Client: A tryptophan sits in one strand of the site on my target, an H-type lectin domain-containing protein from Alphaproteobacteria.

The target sequence, possibly a single domain: MCGFRAMKLFSSHPVAIQQGDEAMFSDFENGGDMWTGSGSRERRKPVLFEQTFRSTPVVMVTISLWDVDTSAAVRAEVKAENVTPEGFELVFRTWADTRVARLRLGWTAIGDMRNEDDWDVI

The starting minibinder: DSLLSSVTEYIDLNFSSSDDDDDEFTSKESQKVEVKGIEIEIEHEFYWKKISEGRYLMYEPKKTIKIKN

Backbone model:
Amino acid sequence: MCGFRAMKLFSSHPVAIQQGDEAMFSDFENGGDMWTGSGSRERRKPVLFEQTFRSTPVVMVTISLWDVDTSAAVRAEVKAENVTPEGFELVFRTWADTRVARLRLGWTAIGDMRNEDDWDVI
Amino acid sequence: DSLLSSVTEYIDLNFSSSDDDDDEFTSKESQKVEVKGIEIEIEHEFYWKKISEGRYLMYEPKKTIKIKN
Repeated sequence: MCGFRAMKLFSSHPVAIQQGDEAMFSDFENGGDMWTGSGSRERRKPVLFEQTFRSTPVVMVTISLWDVDTSAAVRAEVKAENVTPEGFELVFRTWADTRVARLRLGWTAIGDMRNEDDWDVI
Repeated sequence: DSLLSSVTEYIDLNFSSSDDDDDEFTSKESQKVEVKGIEIEIEHEFYWKKISEGRYLMYEPKKTIKIKN
């Protein structure tokens, strides 16, 4: 506790946002299961953060691009799993007669960063 | 108390009830979360393009992140 008031910090840890966009699959050209198959289907992709968070971040996922058959119901479940300060897994699931030719997932991670004395700027 | 570290987006679209002949249209969606008293809102604008009968491409050329204290 300092006797001066020039600081806006409550916990001494900045909050940072990291984000990315990942190609998950392109099954149209290769005849992959997301395009040609049916039933429960899943794709996963690990993501490592460029800078490790201090604690487990909140991760939000959205579909940033997909190429889909709309003659059948469009079914998708997207999420982040196994989230740690170092990274997480992107997960896409579909089922039944849904057909997805191509998919990209975007993600945004928000959390505390480590101590500022680890930063060197010359 | 435990906000799960992941967010599940469940998508169930019904294109069959559209009488529109639009080959291209847009849609909007937002995601909001609060971290350490900071409200963060991500606004998405999606573009949809008909590739062929019964097939659409959707993509997001741009997203906007808003931060409120």

How do they meet?

Consultant: That tryptophan, Trp66, lies against the binder's Ile11 and Met58. Binder strands 1 and 4 form backbone hydrogen bonds with the target, while strands 2 and 3 cover a hydrophobic patch including the target's Val58, Met60 and Ile110. Every structure and binding outcome here comes from computation, not measurement. Each mutant is compared with the template, the best design so far.

Client: What do V7E and I65P do?

Consultant: They are predicted to impair binding. Binder loop residue 7 goes from grazing the target to resting on its Val78, but proline in strand 5 loses the contact with target Ile17, and the pose shifts. Proline may distort the strand, though either mutation could be responsible.

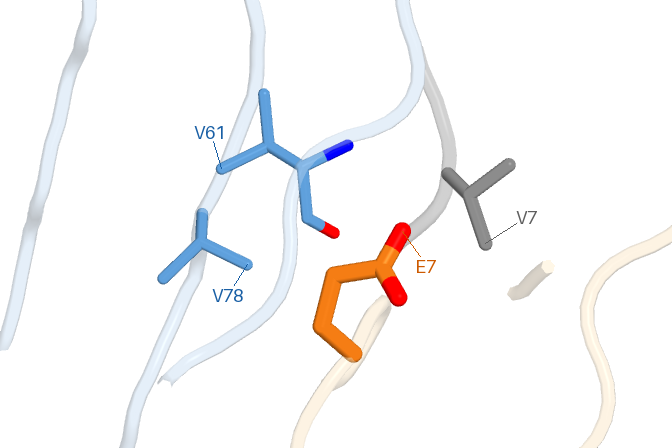
V7E near target Val61 and Val78, with the old binder laid onto the new pose; old side chains are gray, new ones orange and target residues blue. These views use one predicted model apiece and draw its polar contacts as dashes; the text counts only contacts that most of the models share.

Client: How about R55Y with M58Y?

Consultant: Predicted affinity is far lower. In the template's strand 4, Arg55 lies against target Phe28 and forms a salt bridge with Asp67, while Met58 meets target Ile63 and Trp66. The mutant has no reliable pose, so lost charge pairing and aromatic crowding are only plausible explanations.

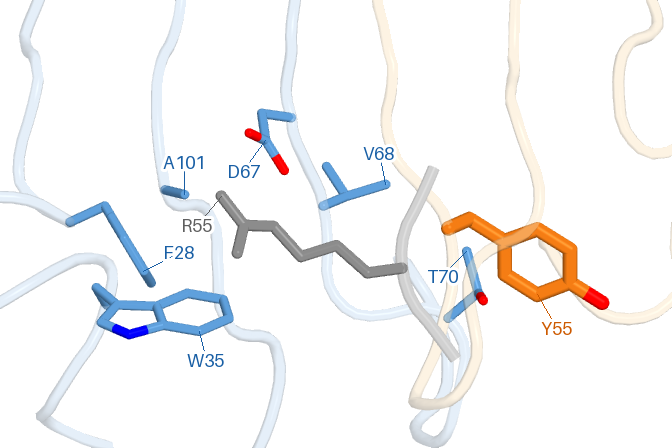
R55Y, laid onto the earlier design's pose, near target Phe28, Trp35 and Asp67.

Client: And I40Q with L57I?

Consultant: This mutant comes out far behind in the prediction, with no dependable placement. The template's Ile40, in strand 3, covers target Ile17 and Ile110, and its Leu57, in strand 4, meets target Leu65 and Asp67. Glutamine brings polarity to a greasy patch, while isoleucine branches closer to the backbone; either might spoil the fit.

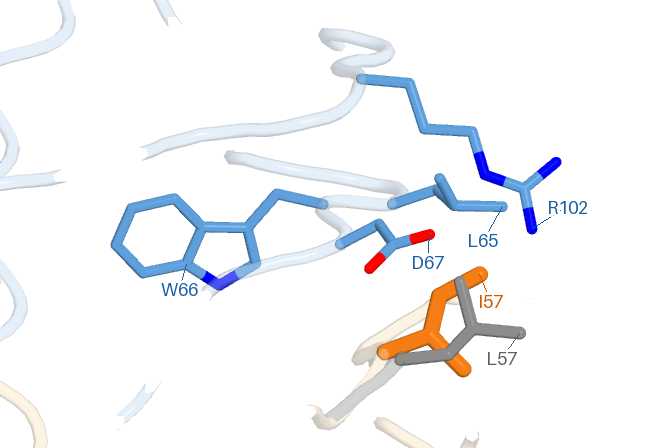
L57I near target Leu65, Trp66 and Asp67.

Client: What happens with V7L and M58W?

Consultant: Binding is predicted to suffer greatly, and the pose becomes uncertain. Binder Val7 only skims the target, whereas Met58 fits against target Ile63 and Trp66. I suspect a rigid ring cannot replace flexible methionine there, which would also fit M58Y, but neither mutation appears alone.

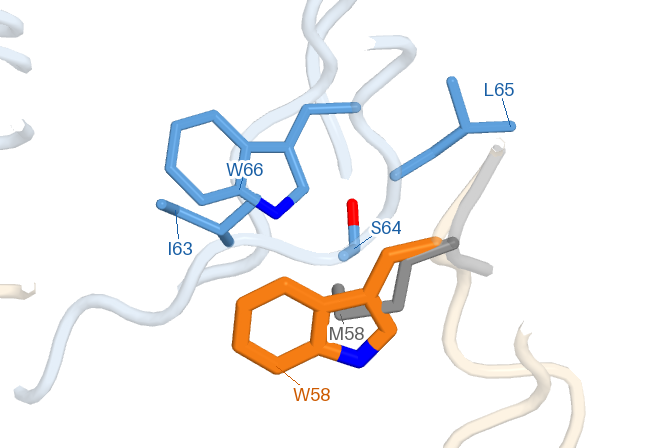
M58W near target Ile63, Ser64, Leu65 and Trp66.

Client: What about Q31I and R55L?

Consultant: They fall far behind in the prediction, leaving no trustworthy pose. Binder Gln31, in strand 2, touches target Met60 and hydrogen bonds to the backbone of Val61. Isoleucine's side chain cannot make that bond, nor can leucine replace Arg55's salt bridge to target Asp67, so both losses may matter.

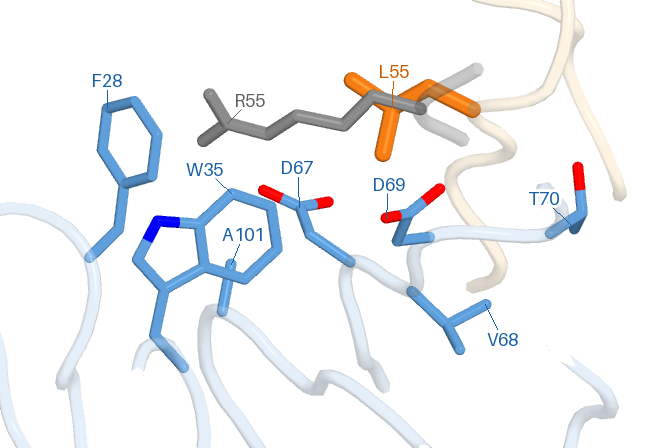
R55L near target Phe28, Trp35 and Asp67.

Client: How do V7G and E9N fare?

Consultant: Predicted affinity is about the same. Binder position 7 stays marginal, while Asn9, in strand 1, loses the backbone hydrogen bond that Glu9 makes with target Val78. Binder Val33 gains contact with target Val58, perhaps compensating. The starting design remains the template.

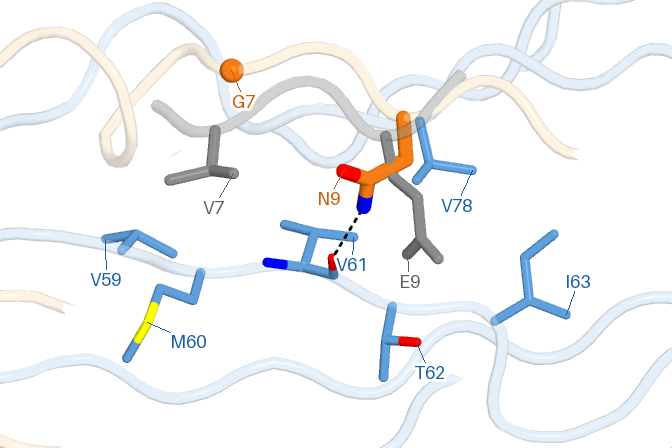
E9N and V7G near target Val59, Val61 and Val78.

Client: And E9Q with G54K?

Consultant: This pair is predicted to improve binding. Binder Gln9 keeps the backbone bond to target Val78 and now also nestles against it. In a binder loop, Lys54 preserves glycine's hydrogen bonds to target Thr70 and reaches Ser71, while neighbouring Arg55 gains target Trp35. Added packing around intact backbone bonds may explain the gain. Both mutations enter the template.

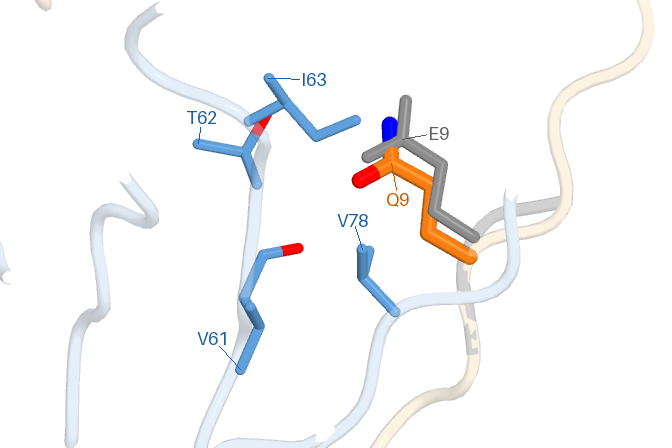
E9Q near target Val61, Thr62, Ile63 and Val78.

Client: What comes of L4K and F15H?

Consultant: Predicted affinity is lower. In the template's loops, Leu4 brushes target Val58, and Phe15 covers target Thr70 and Val74. Neither replacement holds a lasting contact, and binder Ser5 and Ser6 lose their hydrogen bonds to the target. Histidine may be too polar for phenylalanine's place.

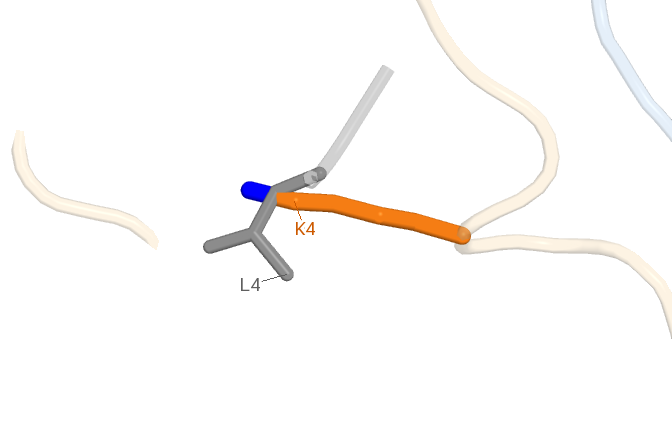
L4K, with the old binder laid onto the new pose and no target residue close enough to draw.

Client: And F15S with R55L?

Consultant: They are predicted to impair binding severely, and no convincing pose emerges. Serine lacks the ring that covers target Thr70 and Val74. Leucine removes the arginine that spans target Phe28 and Trp35 and pairs with Asp67. Suspicion of position 55 grows, though F15S could contribute.

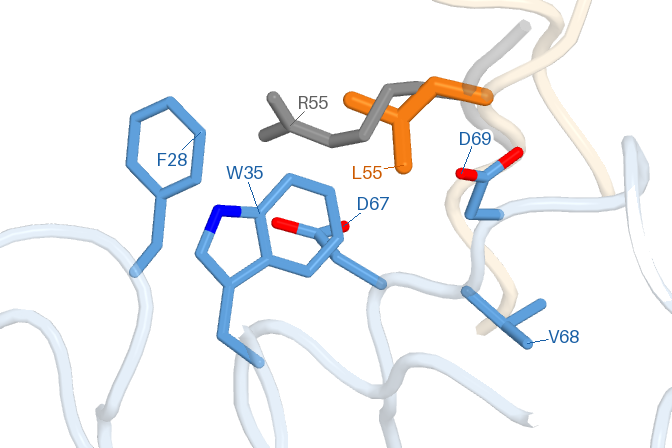
R55L beside target Phe28, Trp35, Asp67 and Asp69.

Client: What do I51Y and Y59S give?

Consultant: A much lower predicted affinity. Binder position 51, in strand 3, still only grazes target Asp67, and position 59, in strand 4, still meets target Leu65. Serine offers that leucine less surface than tyrosine does, but the contacts don't explain so large a drop.

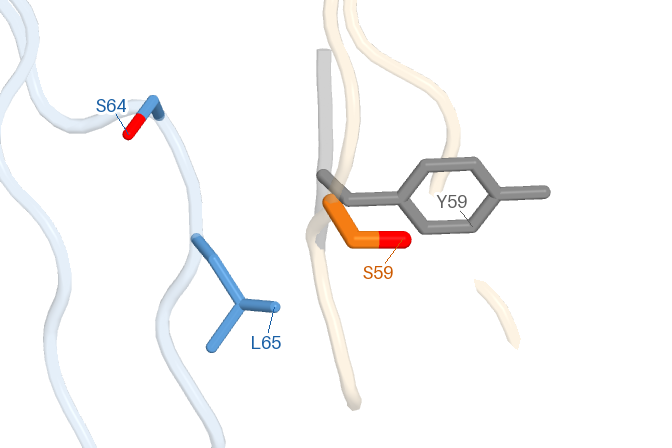
Y59S near target Ser64 and Leu65.

Client: How about S6K and I65Y?

Consultant: The mutant comes out behind in the prediction. Binder Ser6, in a loop, hydrogen bonds to the backbone of target Ala80; lysine gives that up and sits beside target Lys79, where like charges probably repel. Binder Ile11 also loses its hold on target Ala76. Tyr65 keeps isoleucine's contact with target Ile17, making S6K the likelier cause.

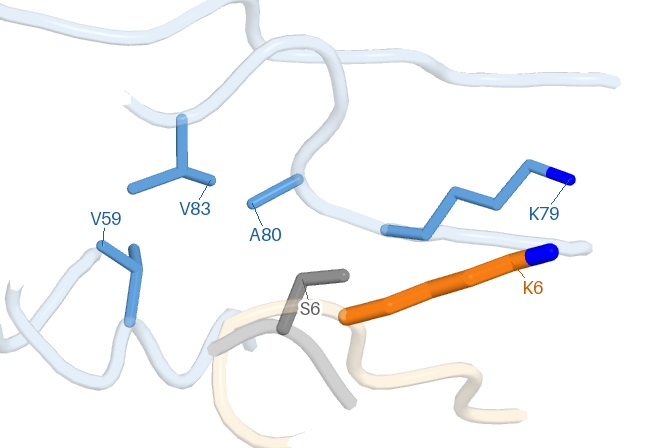
S6K near target Val59, Lys79, Ala80 and Val83.

Client: What about T8R and I51R?

Consultant: Predicted binding is far weaker. The template's loop residue Thr8 rests on target Glu77 and Lys79, but Arg8 finds no stable partner. Position 51 trades a glancing contact with target Asp67 for a place near target Arg102, suggesting repulsion. The pose shifts, and binder Ser5 and Ser6 lose their hydrogen bonds.

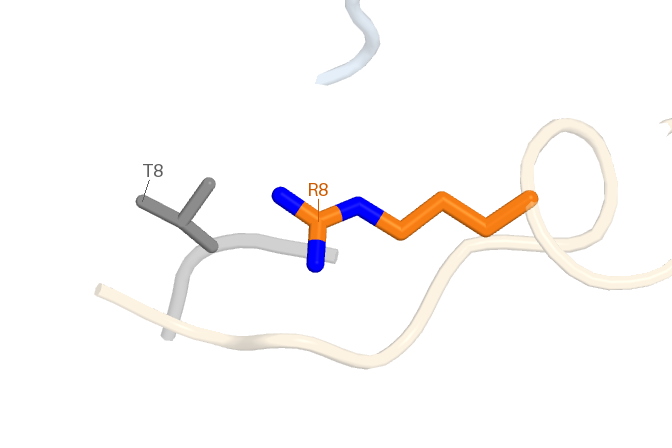
T8R, with the old binder laid onto the new pose and no target residue near enough to show.

Client: And L13I with V33A?

Consultant: These come out ahead in the prediction. Binder Ile13, in strand 1, keeps the backbone bond to target Val74, and Ala33, in strand 2, still meets target Val58 and Met60. Elsewhere, binder Tyr10 leaves target Trp95 and hydrogen bonds to Glu77. A subtle resettling may help, since the mutated positions' own contacts don't explain the gain. The template takes both mutations.

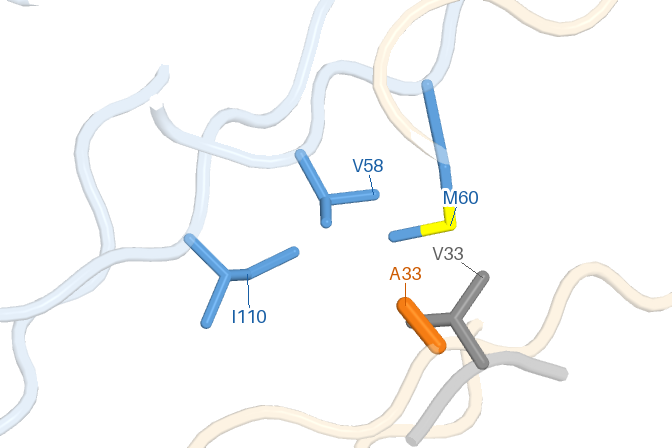
V33A near target Val58, Met60 and Ile110.

Client: What is the effect of K32Y and Y56F?

Consultant: The prediction is essentially level, so neither is kept. Binder position 32, in strand 2, hardly reaches target Met60 with either side chain. In strand 4, Phe56 retains the backbone bond to target Val68 and the contact with Thr70, suggesting that tyrosine's hydroxyl is dispensable.

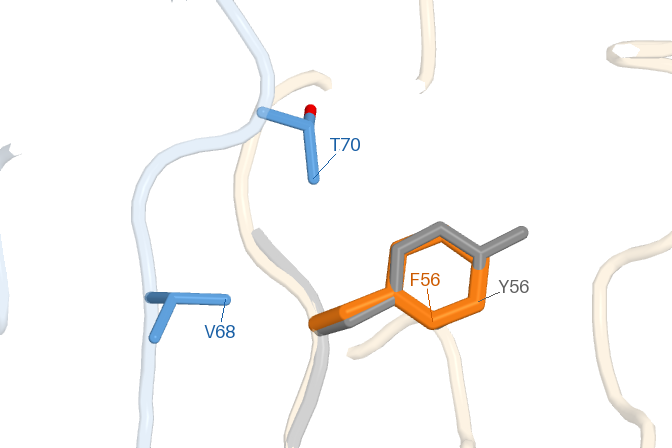
Y56F near target Val68 and Thr70.

Client: How do F46I and R55I do?

Consultant: They land far behind in the prediction, without a credible pose. Binder Phe46, in strand 3, only brushes target Thr62 and Ile63, though it might support the binder's fold. Ile55 cannot reproduce arginine's salt bridge to target Asp67. Every mutant replacing Arg55 drops steeply, but each carries a second mutation.

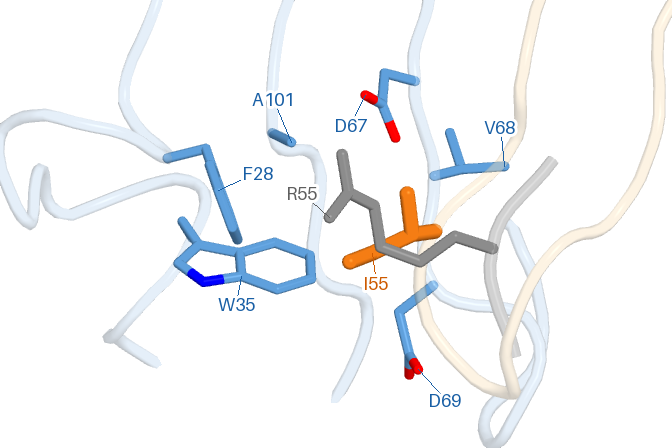
R55I, laid onto the earlier design's pose, near target Phe28, Trp35 and Asp67.

Client: What about K36N and H44Y?

Consultant: Predicted affinity hardly moves, and the template stays. Binder Lys36, in a loop, touches target Val15 and forms a salt bridge with Asp112; asparagine merely skims both. Tyr44, in strand 3, meets target Thr62 as histidine does. That salt bridge seems to add little, unless tyrosine offsets its loss.

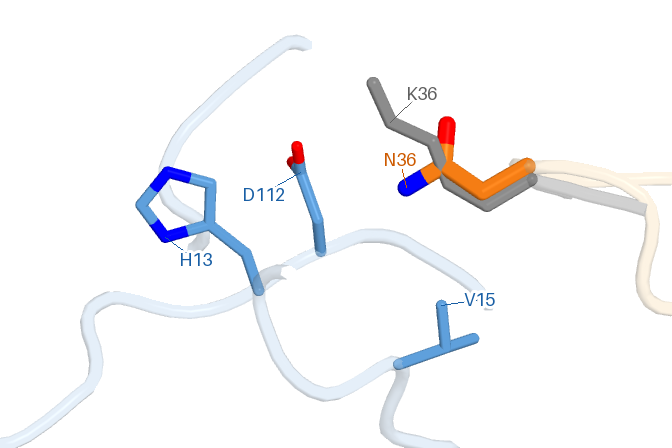
K36N near target His13, Val15 and Asp112.

Client: And K36Y with Y56W?

Consultant: They roughly tie with the template in the prediction and are not carried forward. Binder Tyr36 loses the salt bridge but still touches target Asp112 and hydrogen bonds to target Ser55. Binder Trp56 preserves the contacts with target Val68 and Thr70, so there appears to be room for a larger ring.

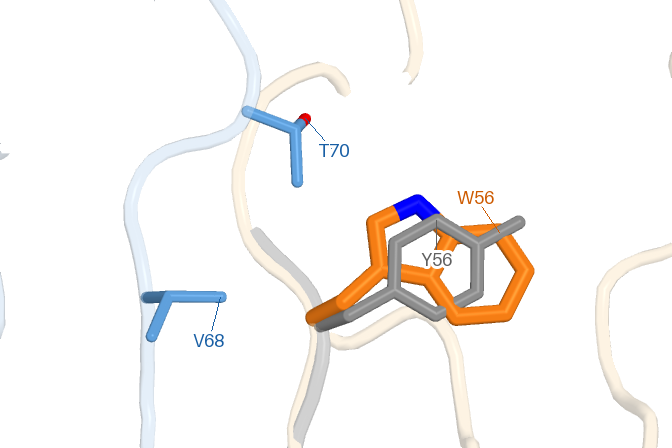
Y56W near target Val68 and Thr70.

Client: What happens with L4P and Y56F?

Consultant: Predicted binding is about unchanged, leaving the template as it is. Proline gives up binder Leu4's faint contact with target Val58, and Phe56 again keeps tyrosine's contacts with target Val68 and Thr70. Leu4 therefore seems to contribute little.

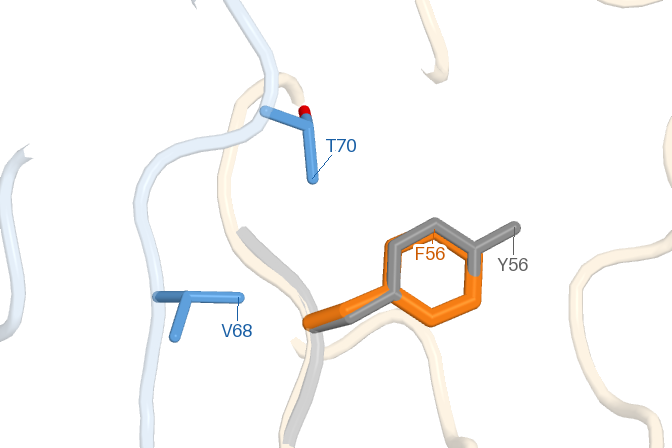
Y56F beside target Val68 and Thr70.

Client: Which design is best overall?

Consultant: The one carrying E9Q, L13I, V33A and G54K, which comes out ahead of the start and has a confidently predicted interface.

Its sequence: DSLLSSVTQYIDINFSSSDDDDDEFTSKESQKAEVKGIEIEIEHEFYWKKISEKRYLMYEPKKTIKIKN

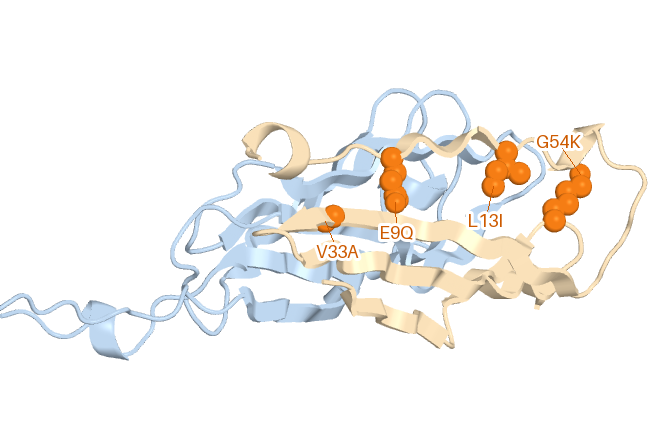
The whole final complex, with the target pale blue, the binder pale orange and side chains that differ from the start as orange spheres.

Client: So what does this target want from a binder?

Consultant: The predictions favor backbone pairing along two target stretches: binder positions 9, 11 and 13 with target Val78, Ala76 and Val74, and binder positions 54, 56, 58 and 60 with target Thr70, Val68, Trp66 and Ser64.

Because the mutations come in pairs, side chain preferences are inferences. The strongest is for arginine at 55, beside target Asp67, Phe28 and Trp35, followed by flexible methionine at 58, against target Ile63 and Trp66. The predictions also favor keeping the binder's Phe15, Ile40, Leu57 and Tyr59 for packing, and Ser6 and Gln31 for hydrogen bonds. Gln9 with Lys54, and Ile13 with Ala33, are favored as pairs. Position 56 accepts each aromatic tried, and position 36 can do without its charge.

They argue against bulky rings at 58, polar replacements at the hydrophobic contacts, proline in strand 5, and positive charges next to the target's Lys79 or Arg102.